# An antibody Fv against a plant 3-hydroxyacyl-CoA dehydratase

A tyrosine on a loop between two helices is the landmark of this site, and the starting antibody gathers several heavy-chain side chains around it. The target is a very-long-chain (3R)-3-hydroxyacyl-CoA dehydratase from Pentapetalae, possibly just one domain.

Target: MPPPSNLYLFGYNSLQAFGWAIAIFRILSNFISTGSFYGGYASAGDLICLLQSVAFLEVIHGAIGLVPSGVVLPLMQWGGRTHFLLAIVRQIDEVQELPAVFITFLAWSLSEVHCIYCALSRGVVYW

Starting Fv: VH: EVQLLESGGGLVQPGGSLRLTCATSGFISKYNSLSWVRQAPGKGLEWVSSYSGLGDKIYYADSVKGRFTISRDNSKSTLSLHMNSLRAEDSALYFCAKDGIGPLGPTGFDSWGQGTLVTVSS VL: DIQMTQSPSTLSASVGDRVTITCRASQSIYVYLAWYQQKPGKAPKLLIYTADTLQSGVPSRFSGSGSGTEFTLTISSLQPDDFATYYCQHHFGPRLTFGQGTKVEIK

Predicted complex (target, then binder):
Amino acid sequence: MPPPSNLYLFGYNSLQAFGWAIAIFRILSNFISTGSFYGGYASAGDLICLLQSVAFLEVIHGAIGLVPSGVVLPLMQWGGRTHFLLAIVRQIDEVQELPAVFITFLAWSLSEVHCIYCALSRGVVYW
Amino acid sequence: EVQLLESGGGLVQPGGSLRLTCATSGFISKYNSLSWVRQAPGKGLEWVSSYSGLGDKIYYADSVKGRFTISRDNSKSTLSLHMNSLRAEDSALYFCAKDGIGPLGPTGFDSWGQGTLVTVSS
Amino acid sequence: DIQMTQSPSTLSASVGDRVTITCRASQSIYVYLAWYQQKPGKAPKLLIYTADTLQSGVPSRFSGSGSGTEFTLTISSLQPDDFATYYCQHHFGPRLTFGQGTKVEIK
Repeated sequence: MPPPSNLYLFGYNSLQAFGWAIAIFRILSNFISTGSFYGGYASAGDLICLLQSVAFLEVIHGAIGLVPSGVVLPLMQWGGRTHFLLAIVRQIDEVQELPAVFITFLAWSLSEVHCIYCALSRGVVYW
Repeated sequence: EVQLLESGGGLVQPGGSLRLTCATSGFISKYNSLSWVRQAPGKGLEWVSSYSGLGDKIYYADSVKGRFTISRDNSKSTLSLHMNSLRAEDSALYFCAKDGIGPLGPTGFDSWGQGTLVTVSS
Repeated sequence: DIQMTQSPSTLSASVGDRVTITCRASQSIYVYLAWYQQKPGKAPKLLIYTADTLQSGVPSRFSGSGSGTEFTLTISSLQPDDFATYYCQHHFGPRLTFGQGTKVEIK
């Protein structure tokens, strides 16, 4: 495995993990300070939109063979989450601050941090 | 205790302008929305406009959009409604109201002012 | 916008009666519905929020139920202080609407 591609993947995954960790911090800090699910999107929504949009690079990583994920499944996962986030939650004020959105953001953030952490610690990112 | 006091109502000709002010006192967090609700004589309640506590978002009913402007000055504890191009159907008692915030989000208007009367007649 | 329809528009009842007022939304508002009481010359008073949660200081004879598009306000035993006009209002999203009101009168 070439050292530049390993460093790139490590850097990409570390930045993604850090961003999702910040998202966790923001939504939990909002919940602790207000006692409410209200404000979850306001505290982390723009960050999560950015992280999810940039995650298209993971589809490209599969397409060029940098990771063994293929293209179809990553594209479907990215497309589904991005459609939900950018076309529904971001656009519709009635939905934006519902408790379900808070829970989804927390679940996505925890899952992203956990999956990236497991990949980094098991060397799946190939040093 | 939260208290709301409206002022600035009066008689105005059609096409005229009027500025309503709501003085707030007591604890109101940055997450609470402040709103204007009106009631024509003998009629029901109609939501007019809100200044949301999250992200300083501003919302208007379609009947007033483009004619009314809401603003909030937290340093002076005031909510304002600048009304332009007034019409006869805008004649009403205008209430200032504050929402509450529960675990699931806003809880409806838990604090109301006594209202200020706006009359638009030729 | 979500339209709120109350029924009945007027209700005649006696002290001690059980009173039921219905509110329908034009689309699902889940549980985000509030009930208000208004007496002549006064500001509305919040009774119930989130469909079934009693506001602090409101007598226990008031109760709410429902979800989705149909909601009910119930007064279990009508008292003299309860003759007023009642409004429902959704708080699902930032653009709010009220029902047309239900006047509860002495029979």

The structures are models, and every effect on binding is a computed judgment of the modelled interface, never a measurement. Numbering is sequential along each chain. Antibody residues are marked heavy or light; unmarked residues are the target's.

That tyrosine, Tyr38, meets heavy Leu54, Ile101 and Pro106, while the CDR-H3 backbone hydrogen-bonds to neighbouring Ser36 and Phe37. A second patch runs from acidic Asp93, Glu94 and Glu97 to hydrophobic Leu98 and Pro99.

## Step 1: heavy p.Gly102Thr

With heavy p.Gly102Thr in CDR-H3, computed binding goes down. The glycine's backbone hydrogen-bonds to Ser36, whereas the threonine variant cannot be placed reliably. The loop may need glycine's conformational freedom. The starting design remains the current lead.

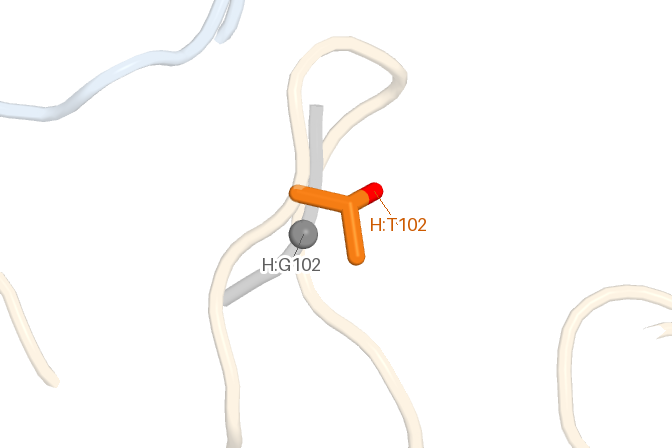
Heavy p.Gly102Thr, in the close-up colours of gray for the old side chain, orange for the new and blue for target residues, none of which is near enough to draw here. In every panel, a dashed line is a polar contact in that particular model; only those that persist from model to model count as bonds in the text.

## Step 2: heavy p.Pro103Met and light p.Pro94Tyr

Combining heavy p.Pro103Met with light p.Pro94Tyr gives a better predicted binder. In CDR-H3, methionine preserves the backbone bonds to Ser36 and Phe37 and adds hydrophobic contact with Phe37. In CDR-L3, the proline lay against Asp93 and Glu94; tyrosine keeps Asp93 and reaches far enough to hydrogen-bond to Tyr38. Heavy Tyr31 also gains Tyr38, while light Phe92 loses Glu94. Either substitution could be responsible, and both enter the current lead.

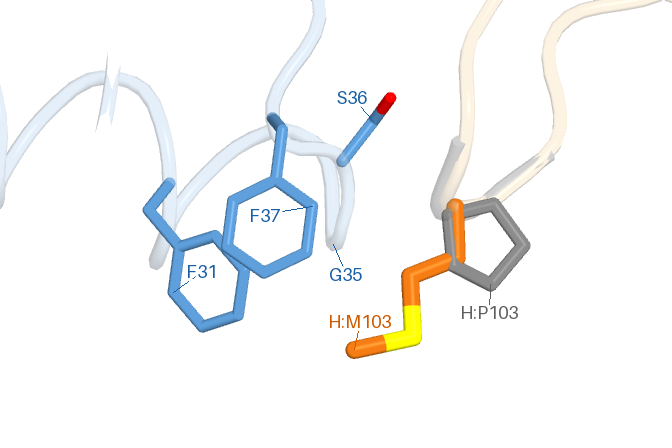
Heavy p.Pro103Met beside Phe31, Gly35, Ser36 and Phe37.

## Step 3: light p.Tyr94Asn

Light p.Tyr94Asn is predicted to be harmful. Asparagine only grazes Asp93 and Glu94, and the bond to Tyr38 disappears. It is probably too short to fill the space the ring occupies, so tyrosine stays.

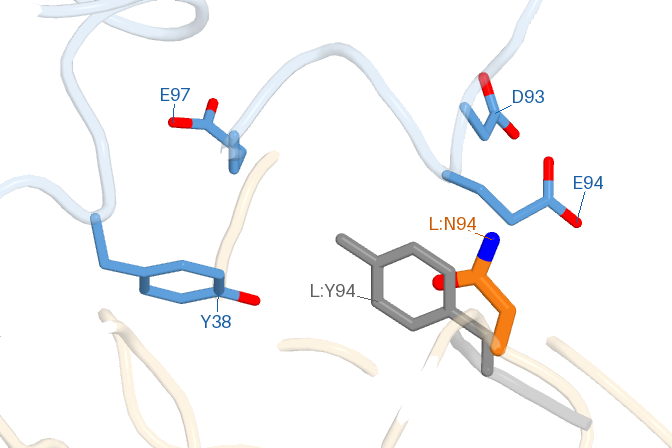
Light p.Tyr94Asn with Tyr38, Asp93, Glu94 and Glu97.

## Step 4: heavy p.Ile101Val

Predicted binding is essentially unchanged by heavy p.Ile101Val. Both branched hydrophobic residues rest against Tyr38, suggesting that isoleucine's extra carbon adds little. The current lead keeps isoleucine.

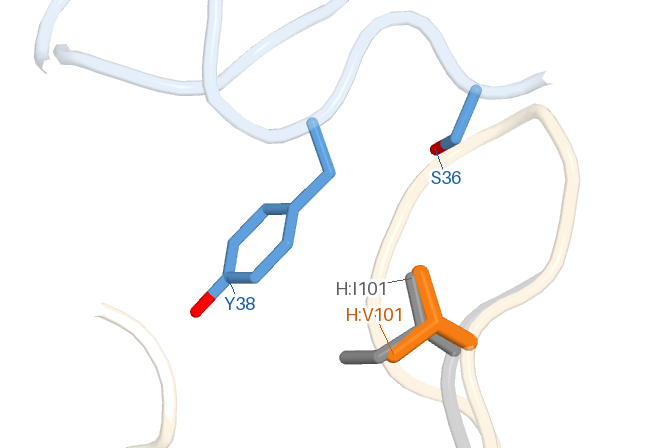
Heavy p.Ile101Val near Ser36 and Tyr38.

## Step 5: light p.Tyr32Ile

The modelled interface deteriorates with light p.Tyr32Ile. This CDR-L1 tyrosine only brushes Leu98 and Pro99, yet the isoleucine variant has no dependable placement. Such light contact does not explain the loss; the ring may support the neighbouring loops. It is retained.

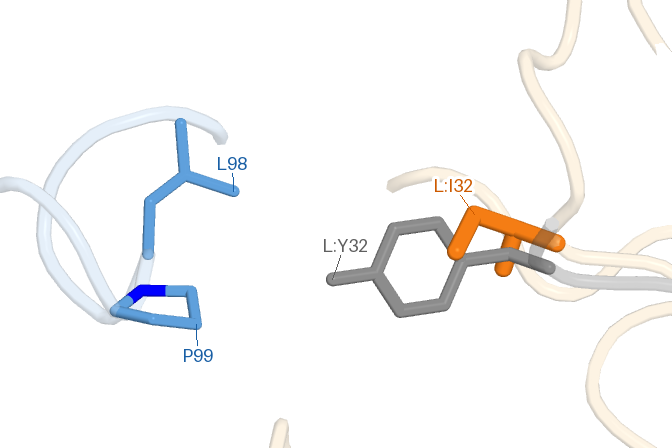
Light p.Tyr32Ile opposite Leu98 and Pro99.

## Step 6: heavy p.Lys57Asp

Heavy p.Lys57Asp makes a far poorer predicted binder and is discarded. The CDR-H2 lysine forms a salt bridge with Asp93 and a hydrogen bond to Gln96; with aspartate, the model settles on no trustworthy arrangement. The likely cause is a short, negative side chain facing an already acidic surface.

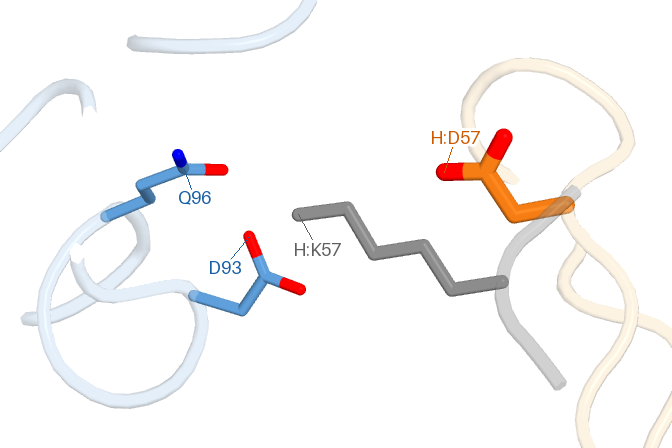
Heavy p.Lys57Asp facing Asp93 and Gln96.

## Step 7: heavy p.Met103Ile

Heavy p.Met103Ile is predicted to be harmless, though no improvement. Isoleucine keeps the backbone bonds and Phe37 contact and also reaches Phe31. Meanwhile, Tyr38 loses its contact with heavy Tyr31 and its hydrogen bond to light Tyr94, so neither seems indispensable. Methionine remains in the current lead.

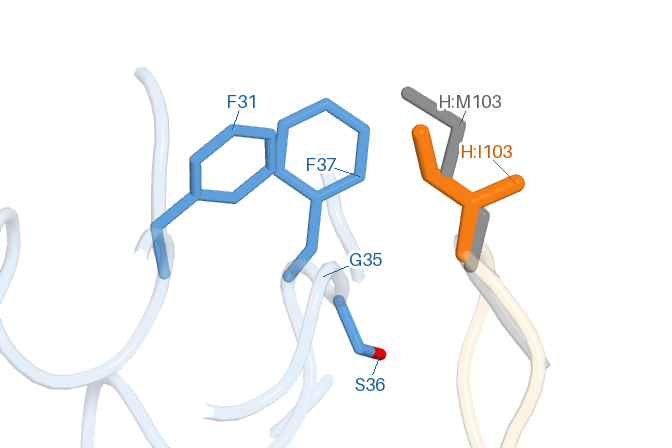
Heavy p.Met103Ile alongside Phe31, Gly35, Ser36 and Phe37.

## Step 8: heavy p.Gly102Ser and light p.Gly93Leu

When heavy p.Gly102Ser accompanies light p.Gly93Leu, predicted binding is reduced. Serine maintains the backbone bond to Ser36, and leucine leans on Glu94, which the glycine hardly reached. However, heavy Tyr31 lets go of Asn30 and Tyr38, and heavy Lys57 of Gln96. A preference for glycine at heavy 102 would fit the threonine result, but the leucine may share the blame. Neither is kept.

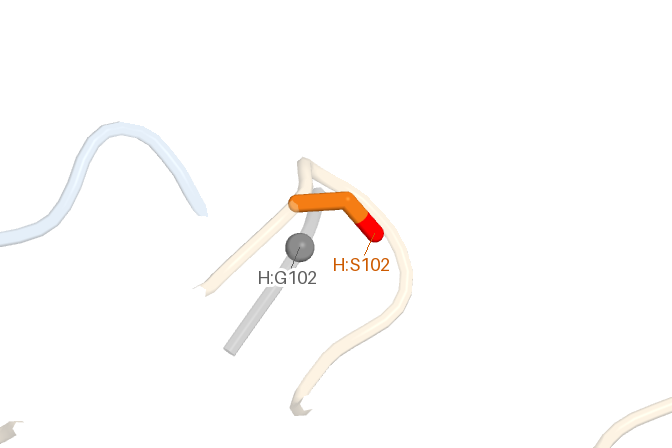
Heavy p.Gly102Ser, with no target residue close enough to show.

## Step 9: heavy p.Leu54Tyr

Computed binding falls with heavy p.Leu54Tyr. This CDR-H2 leucine nestles among Tyr38, Gly39, Ala42 and Glu97. Tyrosine adds a hydrogen bond to the Tyr38 backbone but gives up Glu97, and heavy Tyr31 loses Asn30 and Tyr38. The larger ring may crowd its neighbour, costing more than the new bond returns. Leucine stays.

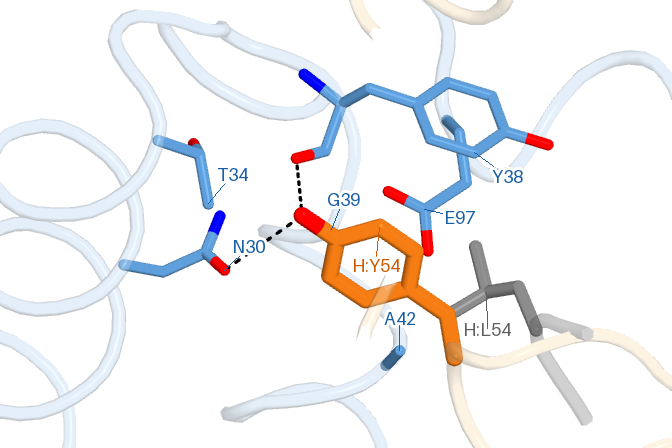
Heavy p.Leu54Tyr among Asn30, Thr34, Tyr38, Gly39, Ala42 and Glu97.

## Step 10: heavy p.Gly55Lys

The modelled interface improves with heavy p.Gly55Lys, which joins the current lead. Where glycine made no lasting contact, lysine extends along Gln96 and Glu97, hydrogen-bonding to the former and forming a salt bridge with the latter. Heavy Lys57 gives up Gln96, and light Tyr94 picks up Glu94. A long, positive side chain plausibly suits this acidic patch.

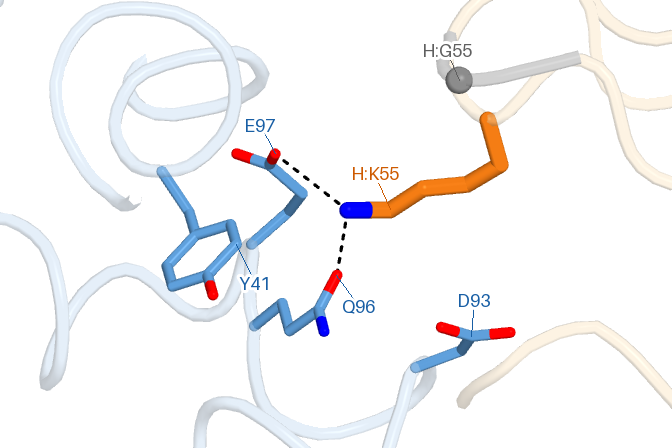
Heavy p.Gly55Lys with Tyr41, Asp93, Gln96 and Glu97.

## Step 11: heavy p.Lys55Arg and heavy p.Met103Leu

Together, heavy p.Lys55Arg and heavy p.Met103Leu leave predicted binding about the same. Arginine trades Gln96 and Glu97 for Tyr41, while leucine holds methionine's contacts and adds Phe31. Heavy Leu54 loses Gly39, and light Tyr94 loses Glu94. Gains and losses may cancel, or the Glu97 salt bridge may matter less than simply having a long, basic residue here. The current lead stands.

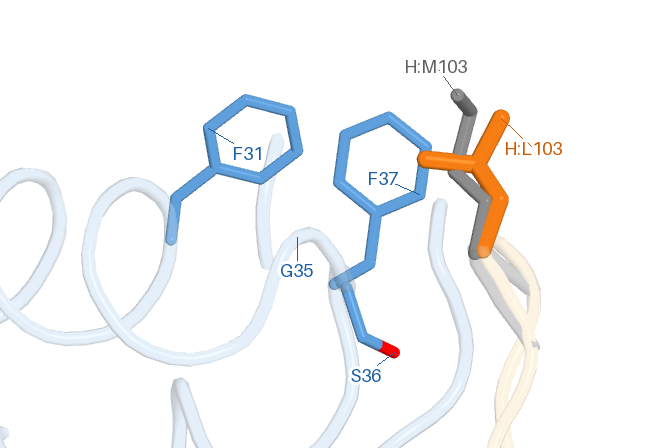
Heavy p.Met103Leu next to Phe31, Gly35, Ser36 and Phe37.

## Step 12: heavy p.Leu104Trp

Heavy p.Leu104Trp yields a poorer predicted binder and is dropped. Tryptophan touches Phe37 and Pro99 just as the CDR-H3 leucine does, but heavy Lys55 parts from Glu97, and light Tyr94 from Glu94. The bulky indole may shift how the whole Fv sits.

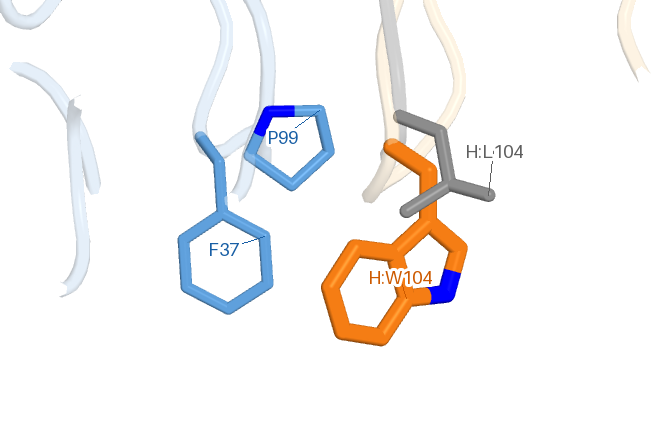
Heavy p.Leu104Trp with Phe37 and Pro99.

## Step 13: heavy p.Tyr31Gln and light p.Tyr32Asn

Pairing heavy p.Tyr31Gln with light p.Tyr32Asn is predicted to be harmful. In CDR-H1, glutamine keeps the Asn30 hydrogen bond and adds one to the Tyr38 backbone, but lacks the ring's packing against Thr34 and Tyr38. Asparagine loses the tyrosine's contact with Leu98. Heavy Lys55 moves from Gln96 and Glu97 to Ala42 and a salt bridge with Asp46. Polar contacts seem not to make up for the lost rings, and both tyrosines stay.

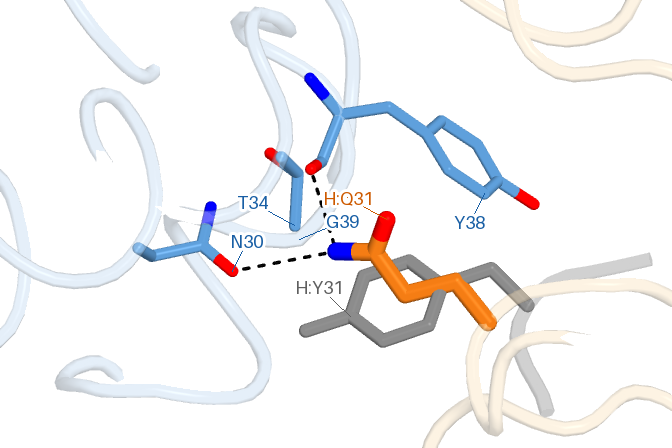
Heavy p.Tyr31Gln near Asn30, Thr34, Tyr38 and Gly39.

## Step 14: heavy p.Tyr31Leu and light p.Tyr32His

With heavy p.Tyr31Leu and light p.Tyr32His, computed binding goes down. Leucine covers Thr34 and Tyr38 but cannot hydrogen-bond to Asn30, histidine fails to hold Leu98, and heavy Lys55 again leaves Gln96 and Glu97. Neither is adopted. Since replacing light Tyr32 alone was unfavourable, its loss could account for both paired results, leaving the need for heavy Tyr31 unsettled.

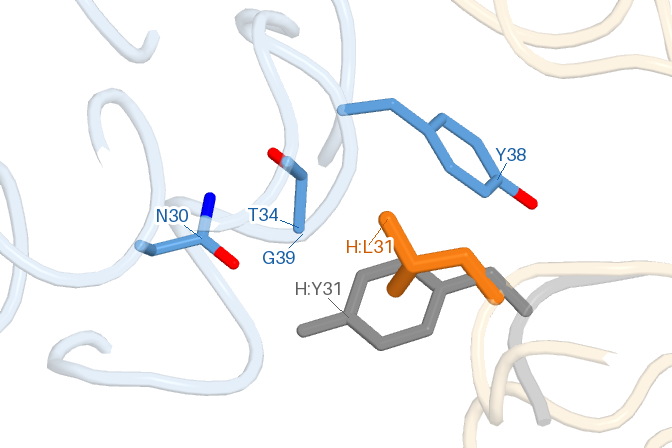
Heavy p.Tyr31Leu beside Asn30, Thr34, Tyr38 and Gly39.

## Step 15: heavy p.Gly53Leu

Predicted binding is improved by heavy p.Gly53Leu, and it enters the current lead. Neither residue touches the target consistently, and adjacent heavy Leu54 loses Gly39, so the contacts offer no explanation. Leucine might steady CDR-H2, but that is conjecture.

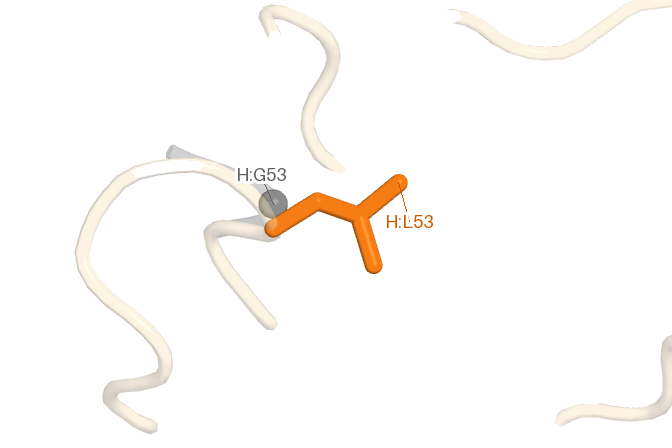
Heavy p.Gly53Leu, with no target residue within drawing range.

## Step 16: light p.Tyr94Trp

Light p.Tyr94Trp reduces predicted binding and is not retained. Tyrosine hydrogen-bonds to Tyr38 and lies against Asp93 and Glu94, whereas tryptophan merely skims them, and heavy Leu54 loses Glu97. With asparagine also poorer, tyrosine's particular size and shape appear to fit this spot.

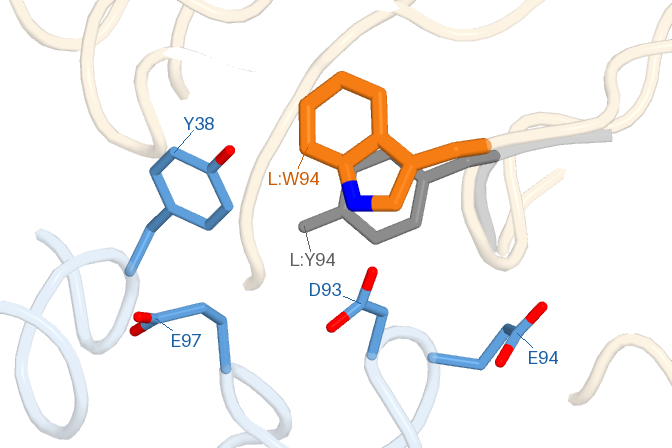
Light p.Tyr94Trp with Tyr38, Asp93, Glu94 and Glu97.

## The resulting design

The best design carries heavy p.Gly53Leu, p.Gly55Lys and p.Pro103Met, plus light p.Pro94Tyr. It is a far better predicted binder than the start, although confidence in its modelled interface is only moderate.

Final Fv: VH: EVQLLESGGGLVQPGGSLRLTCATSGFISKYNSLSWVRQAPGKGLEWVSSYSLLKDKIYYADSVKGRFTISRDNSKSTLSLHMNSLRAEDSALYFCAKDGIGMLGPTGFDSWGQGTLVTVSS VL: DIQMTQSPSTLSASVGDRVTITCRASQSIYVYLAWYQQKPGKAPKLLIYTADTLQSGVPSRFSGSGSGTEFTLTISSLQPDDFATYYCQHHFGYRLTFGQGTKVEIK

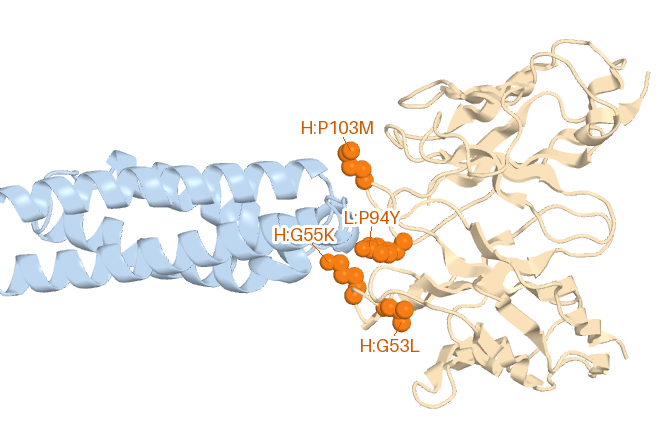
The final complex, with the target pale blue, the binder pale orange and side chains that differ from the start as orange spheres.

## What this target wants

Around the Ser36 to Tyr38 loop, the predictions favor backbone hydrogen bonds from CDR-H3, flanked by medium-sized hydrophobic side chains. That means glycine at heavy 102, isoleucine or valine at heavy 101, and leucine at heavy 54 and 104. Heavy 103 accepts methionine, isoleucine and probably leucine.

At the acidic patch, they favor lysine at heavy 57 for Asp93 and a long, basic residue at heavy 55, where lysine reaches Gln96 and Glu97. Tyrosine is preferred at light 94, spanning Tyr38 and that patch, and at light 32 beside Leu98. Heavy Tyr31 is a reasonable, less certain choice, and heavy Leu53 is predicted to help without steady contact.

Above all, the predictions argue against an acidic residue at heavy 57. They also disfavor large aromatics at heavy 54 and 104, a side chain at heavy 102, and the tested replacements for either light-chain tyrosine. An added hydrogen bond does not by itself make a better predicted binder when the surrounding fit suffers.